# Binding a polar loop and helix on ribosome hibernation promoting factor

This site on ribosome hibernation promoting factor, from Pseudomonadota, scatters a few hydrophobic side chains among acids, amides and exposed backbone. An antibody Fv has to cover the nonpolar patch while replacing the hydrogen bonds that the surrounding groups would otherwise make with water.

Target sequence: MKINITGHHLEITNGINDHIHNKIKKIKGHADYILEVKVILSVDNITHNAEANIHLPKTTLHAKCSSNDMYKSIDLLINKLDKQIIKHKEKMTDHHPLDNPKRADFSNEN

Starting Fv: VH: QVQLVQSGAEVKKPGASVKVSCKAFGYTFTRHAMHWVRQAPGQGLEWVGWIYIRNGKTNYAQKFQGRVTMTRDTSISTAYMELSRLRSDDTAVYYCARGNLVDLSLDIWGQGTMVTVSS VL: DIQMTQSPSSVSASVGDRVTIACRASESIDKRLNWYQQRPGKAPQLLIYAASFLGSGVPSRFSGSGSGTDFTLTINSLQPEDFATYYCQQSYSFPFTFGGGTKLEIK

Structure prediction before any mutation:
């Protein structure tokens, strides 16, 4: 898994870099098939924006979160992306390409 | 090399104004904030305020509201702090310090500018 | 404003000693706590940011820890050049207030 962190008109520090890597490590624990995570950080006035794309084999997941603290914005972003990964993983396990007729729900989940 | 070089010491009378300059070298000026911190003789550090270099937005400690103005000139990589209606308890060393925008730490400091206010 | 309280206000120690300095915030600041060293007659220098990360060029004998309201700076094996005043600072909300300082004197 490739992680790319960039700052839009700002410099990334070791503290922020480590924070993002640690949080993304938890997402990787849920989904080994993640190819790349691109994170973009920006500050506009007092607003700290954290935005990311997660590249999967056949799709890309996206989120953006903002707060008055860059660490908090990253935490919100990662939580939002984690929820999207869980939904995507559940969608994959519910649809088997070879055996996917629209069947009655005996074991299906939302 | 990354450094901040401040203007020289100033002696002022009560009621006057002072404008301290802080020139930045060796880094992208517009990717950071500039903070101003003062230290009265024998005392601790006091945060005066900051300026976000790219857009010029400021935030000042309440005790300086109405008396302090922070500006910058991005063409010469220089930040300024002007303090008006000086009084004797404004006597201090005034530091500029580069602020990281994500961690908000003050990682590079100027040498300081002594401002003495006496009658 | 968030008030930062440092203790002790001064400490005397010998070269080689382990010294611990405390900083307490009046409300939670998460890990948004910086430490600075100021040698006599010099500008402050960043030691620690985000509670525990070393500033550029800072020796590994310095360490920081804490979260929320209680933070510590530890100097392992005190050196002669560590004779200075140490300040904590919160960077959680404006104004970014400093602690009152801890003066480290060498016996």
């Amino acid at each position: 898994m490739k992680i790319n962190i960039t700052g839009h008109h700002l410099e990334i520090t070791n503290g922020i870099n480590d924070h993002i890597h640690n949080k993304i490590k938890k997402i990787k624990g849920h989904a080994d098939y993640i190819l790349e995570v691109k994170v973009i950080l920006s500050v506009d006035n007092i607003t700290h924006n954290a935005e990311a794309n997660i590249h999967l084999p056949k799709t890309t997941l996206h989120a953006k979160c903002s707060s008055n603290d860059m660490y908090k914005s990253i935490d919100l972003l990662i939580n939002k992306l984690d929820k999207q990964i869980i939904k995507h993983k559940e969608k994959m396990t519910d649809h088997h390409p070879l055996d996917n007729p629209k069947r009655a729900d005996f074991s299906n989940e939302n | 090399q990354v450094q901040l070089v401040q203007s020289g010491a100033e002696v002022k009378k009560p009621g006057a104004s002072v404008k301290v300059s802080c020139k930045a070298f060796g880094y992208t000026f517009t990717r950071h904030a500039m903070h101003w911190v003062r230290q009265a003789p024998g005392q601790g550090l006091e945060w005066v305020g900051w300026i976000y270099i790219r857009n010029g937005k400021t935030n000042y400690a309440q005790k300086f509201q109405g008396r302090v103005t922070m500006t910058r000139d991005t063409s010469i990589s220089t930040a300024y702090m002007e303090l008006s209606r000086l009084r004797s308890d404004d006597t201090a060393v005034y530091y500029c310090a580069r602020g990281n925008l994500v961690d908000l730490s003050l990682d590079i400091w100027g040498q300081g500018t002594m401002v003495t206010v006496s009658s | 404003d968030i008030q930062m309280t440092q203790s002790p206000s001064s400490v005397s120690a010998s070269v080689g000693d382990r010294v611990t300095i405390a900083c307490r915030a009046s409300e939670s600041i998460d890990k948004r706590l910086n430490w600075y060293q100021q040698r006599p007659g010099k500008a402050p220098q960043l030691l620690i940011y985000a509670a525990s990360f070393l500033g550029s060029g800072v020796p590994s004998r310095f360490s920081g820890s804490g979260s929320g309201t209680d933070f510590t700076l530890t100097i392992n094996s005190l050196q002669p050049e560590d004779f200075a005043t140490y300040y904590c600072q919160q960077s959680y909300s404006f104004p970014f207030t400093f602690g009152g300082g801890t003066k480290l004197e060498i016996k």

All structures and outcomes here come from computational prediction, and none is measured. Numbering is sequential along each chain, and binder residues are marked VH or VL.

In the starting model, CDR-H3 lies against target Leu10, Thr13, Ile16, Met70 and Tyr71. CDR-H1 and CDR-H2 meet the target around His9 and Asn45, while VL covers the helix at Asn14 and Gly15 and reaches Asp69. Each trial modifies the incumbent, the best design so far, and is compared with it.

## Trial 1: VH 103, VL 49 and 53

The changes are VH Asp103Tyr and VL Tyr49Trp/Phe53Leu. VH Asp103 hydrogen-bonds to target Thr13 and Tyr71, framework residue VL Tyr49 bonds to the backbone of target Asn14 and Gly15, and VL Phe53 rests on target Gly15 and Asp18.

Upon these changes, the complex is predicted to form far less readily, and the starting design stays. No reliable pose emerges. Disrupted hydrogen bonding is a plausible cause, but no single change can be blamed.

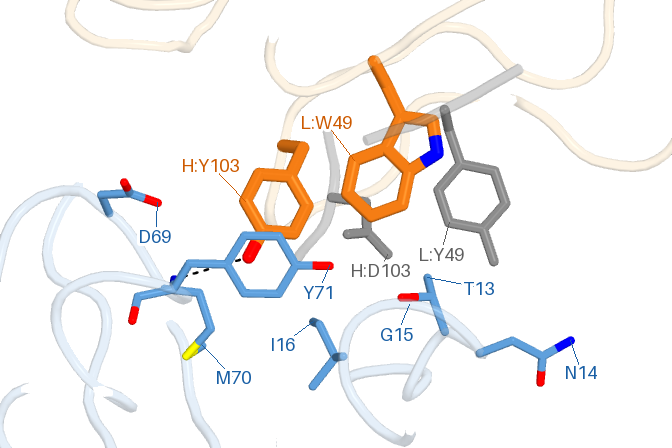
VH Asp103Tyr and VL Tyr49Trp, with old side chains gray, new ones orange, and target residues including Thr13, Asn14, Gly15 and Tyr71 blue. Only one of the repeated predictions is pictured each time, with dashes for its possible hydrogen bonds; only those that persist from model to model count as bonds in the text.

## Trial 2: VH 103

VH Asp103Glu adds a methylene to the CDR-H3 acid that bonds to target Thr13 and Tyr71.

With this change, predicted binding improves greatly, and the variant becomes the incumbent. Glutamate bonds to and packs against the same partners. Its extra reach probably lets the carboxylate meet their hydroxyls with better geometry.

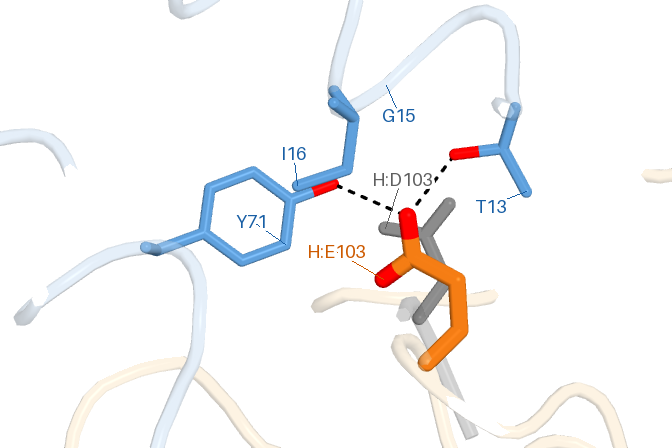
VH Asp103Glu beside target Thr13 and Tyr71.

## Trial 3: VH 102

VH Val102Leu enlarges the side chain nestled against target Leu10, Ile16 and Met70.

After this change, the binder is expected to lose affinity relative to the incumbent, so valine stays. Leucine keeps those contacts and also reaches target Ile12. Space may be tight enough here that touching more of the target costs some strain.

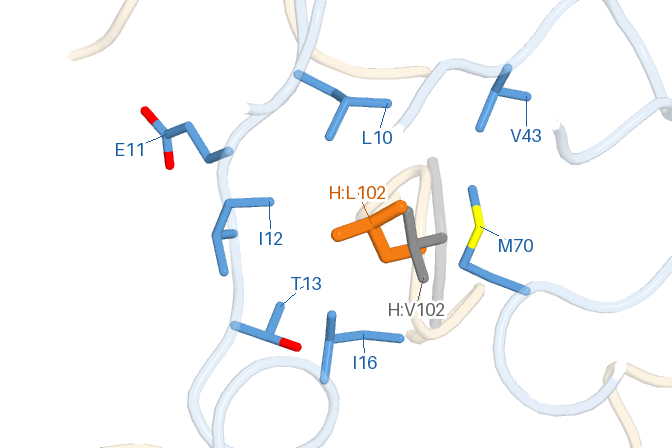
VH Val102Leu among target Leu10, Ile12, Ile16 and Met70.

## Trial 4: VH 54, 57 and 102

VH Arg54Thr/Lys57Gln/Val102Ser replaces an arginine lying against target His9, a lysine grazing target Asn45, and the valine on the hydrophobic patch.

This variant brings no predicted gain or loss and is set aside. VH Thr54 leaves the target, VH Gln57 hydrogen-bonds to target Asn45, and VH Ser102 keeps target Leu10 and Met70 but loses Ile16. Nearby, VH Leu101 gains contact with target Val43 and bonds through its backbone to target His48. Gains and losses may cancel.

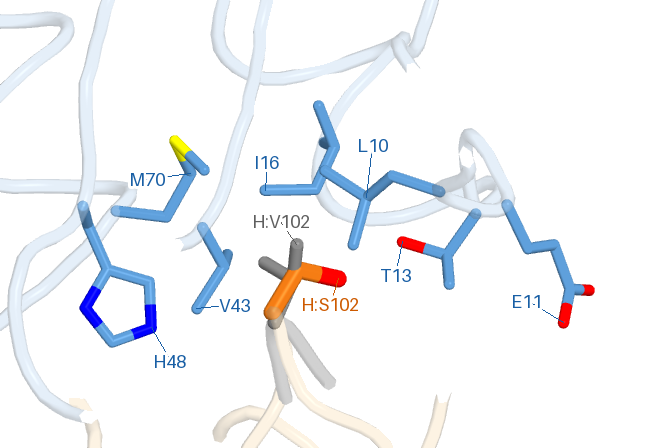
VH Val102Ser with target Leu10, Ile16 and Met70.

## Trial 5: VH 52

VH Tyr52Met replaces a CDR-H2 tyrosine that bonds to the backbone of target Val43 and leans on target Asn45.

The binder bearing methionine is predicted to perform like the incumbent, which stays. Contact with target Asn45 survives without the hydrogen bond, suggesting that this bond contributes little overall.

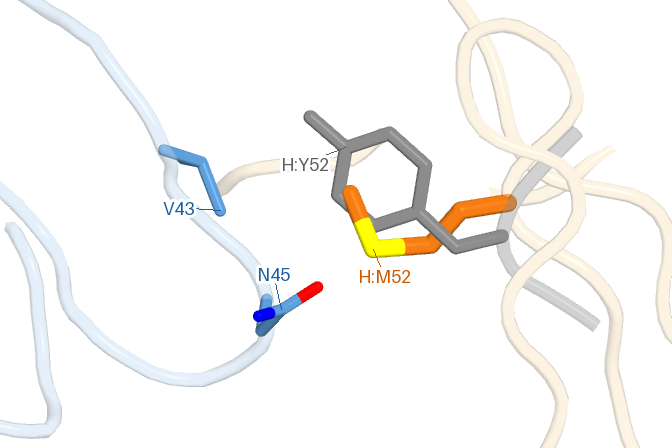
VH Tyr52Met beside target Val43 and Asn45.

## Trial 6: VH 101, VL 50 and 53

VH Leu101His and VL Ala50Ile/Phe53Leu alter residues that touch target Leu10, Tyr71 and Gly15, respectively.

Upon these changes, the modelled complex forms far less readily, and none is kept. The pose is too uncertain to interpret. Histidine brings polarity to a hydrophobic contact and isoleucine could crowd target Tyr71, but neither effect is isolated.

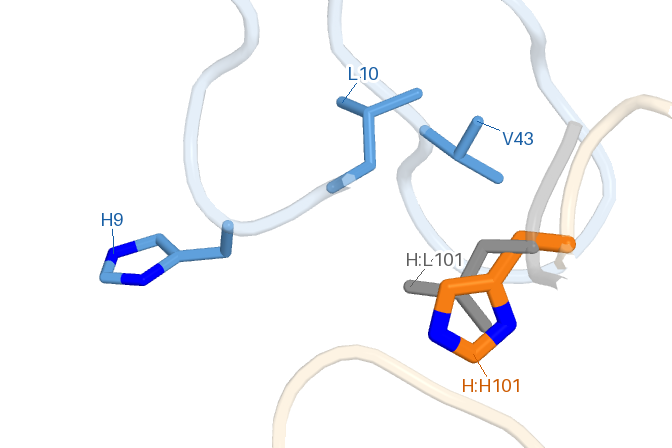
VH Leu101His near target His9, Leu10 and Val43.

## Trial 7: VH 31, 32 and 102

In VH Arg31Leu/His32Gln/Val102Trp, the outgoing arginine touches target His9, the histidine hydrogen-bonds to target Glu11, and the valine sits on the hydrophobic patch.

Predicted binding suffers severely, and the incumbent stands. The Fv cannot be placed with confidence. Crowding by tryptophan would agree with the leucine result at VH 102, although the CDR-H1 changes may also contribute.

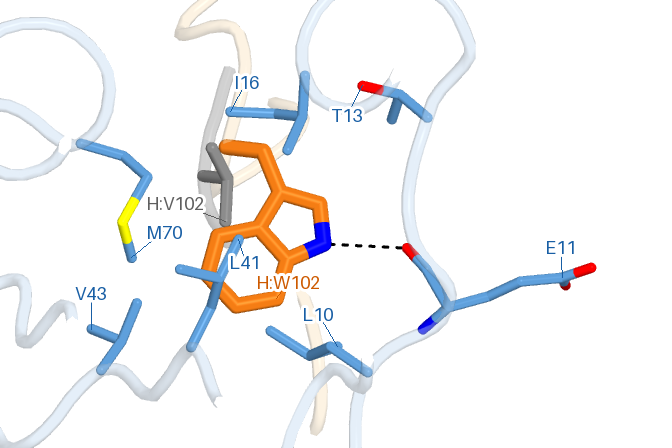
VH Val102Trp with target Leu10, Ile16 and Met70.

## Trial 8: VH 31, VL 53

VH Arg31Asp reverses a charge beside target His9, and VL Phe53Tyr adds a hydroxyl to the ring over target Gly15.

After these changes, the binder shows a predicted gain in affinity, and both are carried forward. VH Asp31 touches target His9 and Leu10, VL Tyr53 covers target Gly15 and Asp18, and VH Arg54 gains a hydrogen bond to target His9. An acid may suit the histidine, and a phenol the polar helix surface, but the credit cannot be divided.

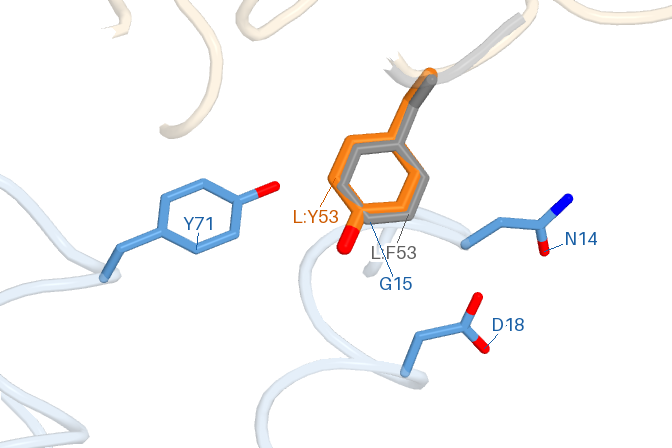
VL Phe53Tyr beside target Asn14, Gly15 and Asp18.

## Trial 9: VH 31 and 103

VH Asp31Asn/Glu103Asp neutralizes the residue on target His9 and Leu10 and shortens the acid bonded to target Thr13 and Tyr71.

This variant is one to drop, with weaker predicted binding. VH Asn31 keeps the same neighbours. VH Asp103 retains its hydrogen bonds but no longer packs against target Thr13, which makes the shorter acid the likelier cause.

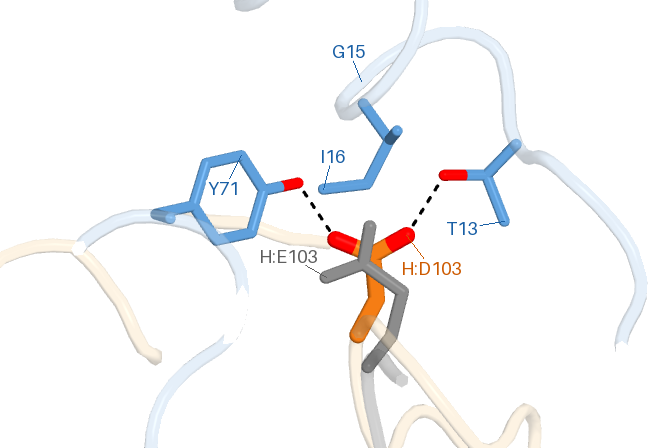
VH Glu103Asp beside target Thr13 and Tyr71.

## Trial 10: VH 104

VH Leu104Lys puts a positive charge at a CDR-H3 position with no lasting target contact.

The binder bearing lysine performs like the incumbent in the prediction and is not adopted. The lysine hydrogen-bonds to target His48, VL Arg32 pairs with target Asp69, and VL Tyr53 bonds to target Asp18. Meanwhile, target Glu11 loses its bonds to VH His32 and VH Arg98, so the exchange may be roughly even.

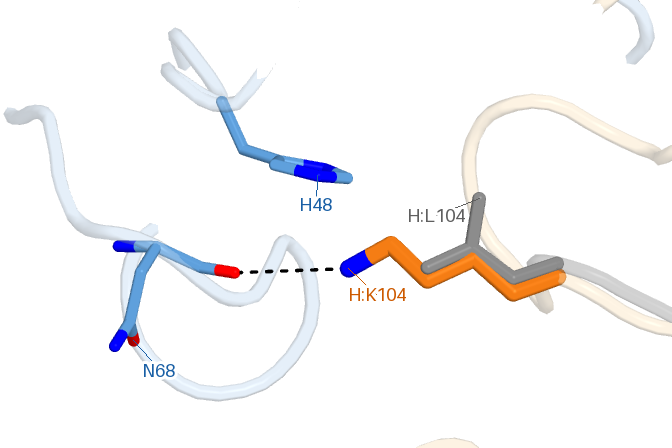
VH Leu104Lys with target His48 and Asn68.

## Trial 11: VH 103

VH Glu103Asp, now alone, shortens the acid that engages target Thr13 and Tyr71.

Upon this change, the complex is predicted to form less readily, so glutamate stays. Again the hydrogen bonds persist while packing against target Thr13 disappears, and a new salt bridge from VL Arg32 to target Asp69 does not compensate. With charge unchanged, reach is the likely difference.

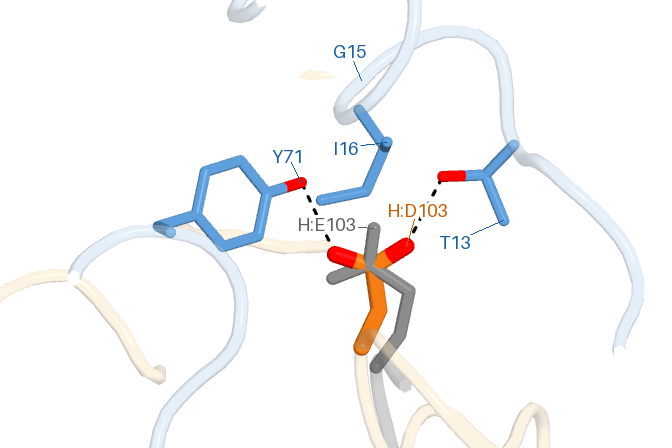
VH Glu103Asp with target Thr13, Gly15, Ile16 and Tyr71.

## Trial 12: VH 52

VH Tyr52Leu removes the phenol that bonds to the target Val43 backbone and rests on target Asn45.

Computed binding is essentially unaffected, and tyrosine is retained. Leucine only brushes target Asn45, while VL Arg32 gains the salt bridge to target Asp69. Together with the methionine result, this suggests a tolerant position.

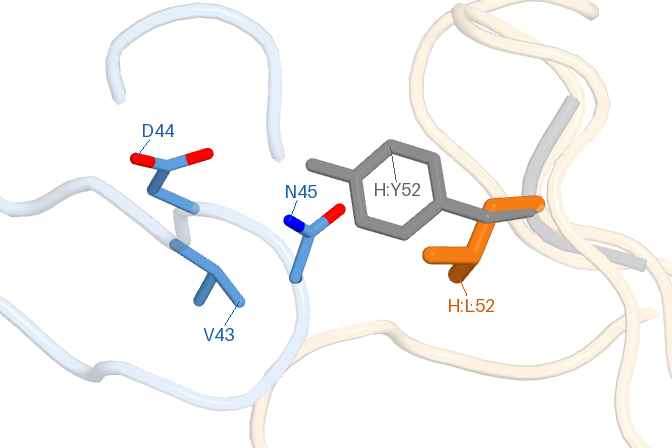
VH Tyr52Leu near target Val43, Asp44 and Asn45.

## Trial 13: VH 57 and 104, VL 92

The changes are VH Lys57Asn/Leu104Lys and, in CDR-L3, VL Tyr92Glu. VH Lys57 lies against target Asn45, while the other two residues make no persistent target contact.

After these changes, the binder is expected to gain affinity, and it becomes the incumbent. VH Asn57 stays on target Asn45, VH Lys104 bonds to the target Asn68 backbone, and VL Glu92 finds no steady partner on the target. VH Tyr52 adds contacts with target Asp44 and the Asn45 backbone, and VL Arg32 pairs with target Asp69, although hydrogen bonds to target His9 and Glu11 are among those lost. Since VH Leu104Lys alone is neutral, the gain probably needs one or both of its companions.

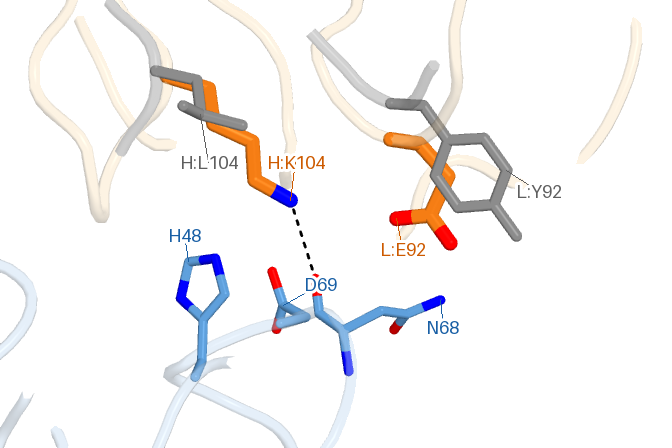
VH Leu104Lys and VL Tyr92Glu with target His48, Asn68 and Asp69.

## Trial 14: VL 32

VL Arg32Lys swaps the CDR-L1 cation that pairs with target Asp69 and lies against target Tyr71.

The lysine variant offers no predicted gain or loss, and arginine stays. The salt bridge survives, but the contact with target Tyr71 goes, as does the bond from VH Lys104 to target Asn68. Charge may matter more here than shape.

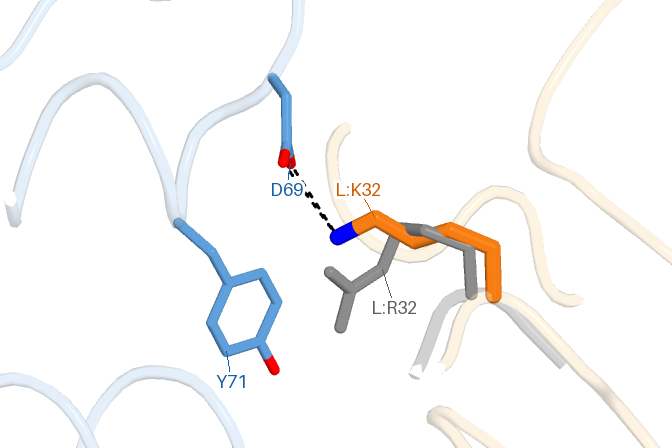
VL Arg32Lys beside target Asp69 and Tyr71.

## Trial 15: VH 50 and 103, VL 32

This trial combines VH Trp50Ile/Glu103Gln with VL Arg32Trp. The old tryptophan skims target Asn45 and Ile46, the glutamate bonds to target Thr13 and Tyr71, and the arginine pairs with target Asp69.

The binder bearing these changes is predicted to fall far short of the incumbent and is discarded. The pose shifts, leaving VH Ile50 and VH Gln103 without stable target contacts. VL Trp32 touches target Asp69 but cannot form a salt bridge. Losing the polar contacts around target Tyr71 plausibly unseats the Fv, though individual effects are unresolved.

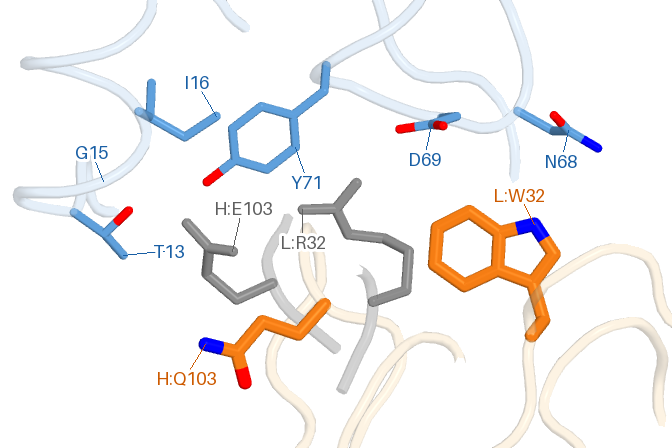
VH Glu103Gln and VL Arg32Trp with target Thr13, Asp69 and Tyr71.

## Trial 16: VH 54

VH Arg54Gly removes a side chain that rests on target His9.

Upon this change, the modelled complex forms about as readily, and the incumbent remains. Glycine makes no lasting contact, and VH Tyr52 loses its bonds to the target backbone at Val43 and Asn45. These CDR-H2 contacts appear dispensable.

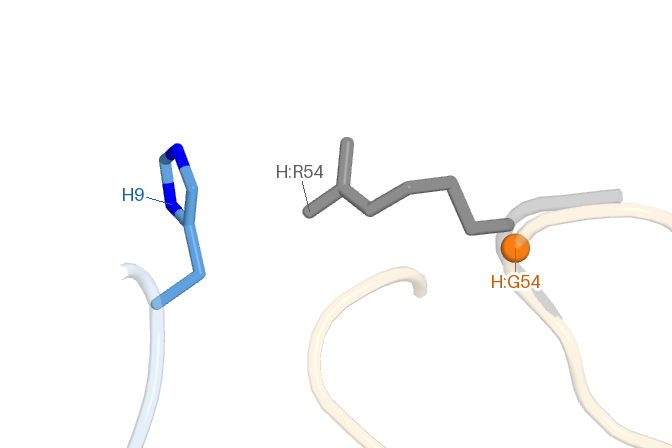
VH Arg54Gly beside target His9.

## Trial 17: VH 103, VL 32

VH Glu103Ser and VL Arg32Ser shorten and neutralize the residues that flank target Tyr71 and bond to target Thr13 and Asp69, respectively.

Predicted binding suffers greatly, and neither change is kept. VH Ser103 only grazes target Thr13, VL Ser32 scarcely reaches target Asp69, and VL Tyr49 loses its bond to the target Asn14 backbone. Serine probably lacks the reach and charge needed at one or both positions.

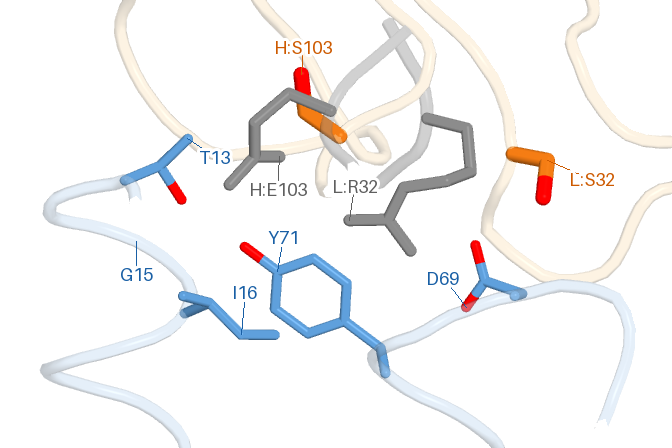
VH Glu103Ser and VL Arg32Ser with target Thr13, Asp69 and Tyr71.

## What the predictions favor

The best design is the variant from trial 13, carrying VH Arg31Asp/Lys57Asn/Asp103Glu/Leu104Lys and VL Phe53Tyr/Tyr92Glu. Its interface is confidently modelled, and it is predicted to bind far better than the start.

Final Fv: VH: QVQLVQSGAEVKKPGASVKVSCKAFGYTFTDHAMHWVRQAPGQGLEWVGWIYIRNGNTNYAQKFQGRVTMTRDTSISTAYMELSRLRSDDTAVYYCARGNLVEKSLDIWGQGTMVTVSS VL: DIQMTQSPSSVSASVGDRVTIACRASESIDKRLNWYQQRPGKAPQLLIYAASYLGSGVPSRFSGSGSGTDFTLTINSLQPEDFATYYCQQSESFPFTFGGGTKLEIK

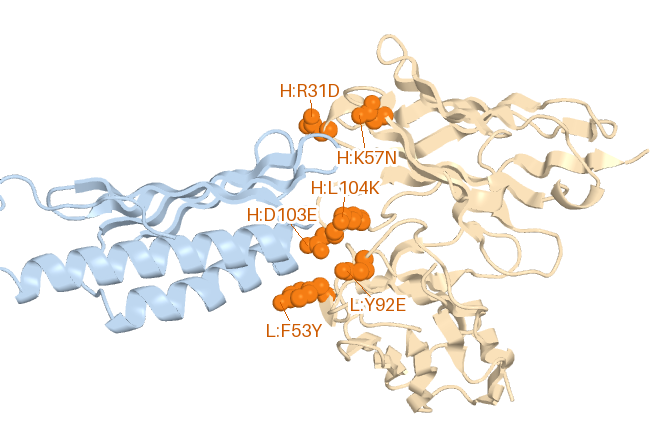
The whole final complex, with the target pale blue, the binder pale orange and side chains that differ from the start as orange spheres.

The clearest preference is for glutamate at VH 103, long enough to pack against target Thr13 and Tyr71 while hydrogen-bonding to them. Beside it, the predictions favor a compact residue such as valine at VH 102, against target Leu10, Ile16 and Met70. Either arginine or lysine serves at VL 32, opposite target Asp69.

Tyrosines at VL 49 and 53 bond to the target helix, VH Leu101 supplies hydrophobic contact, and VH Asp31 meets target His9, though support for each comes only from combined changes. VH Asn57, VH Lys104 and VL Glu92 are likewise favored as a set. VH 52 and 54 leave room for variation.

The predictions argue against shortening the acid at VH 103, adding bulk at VH 102, or removing the charges at VH 103 and VL 32 together.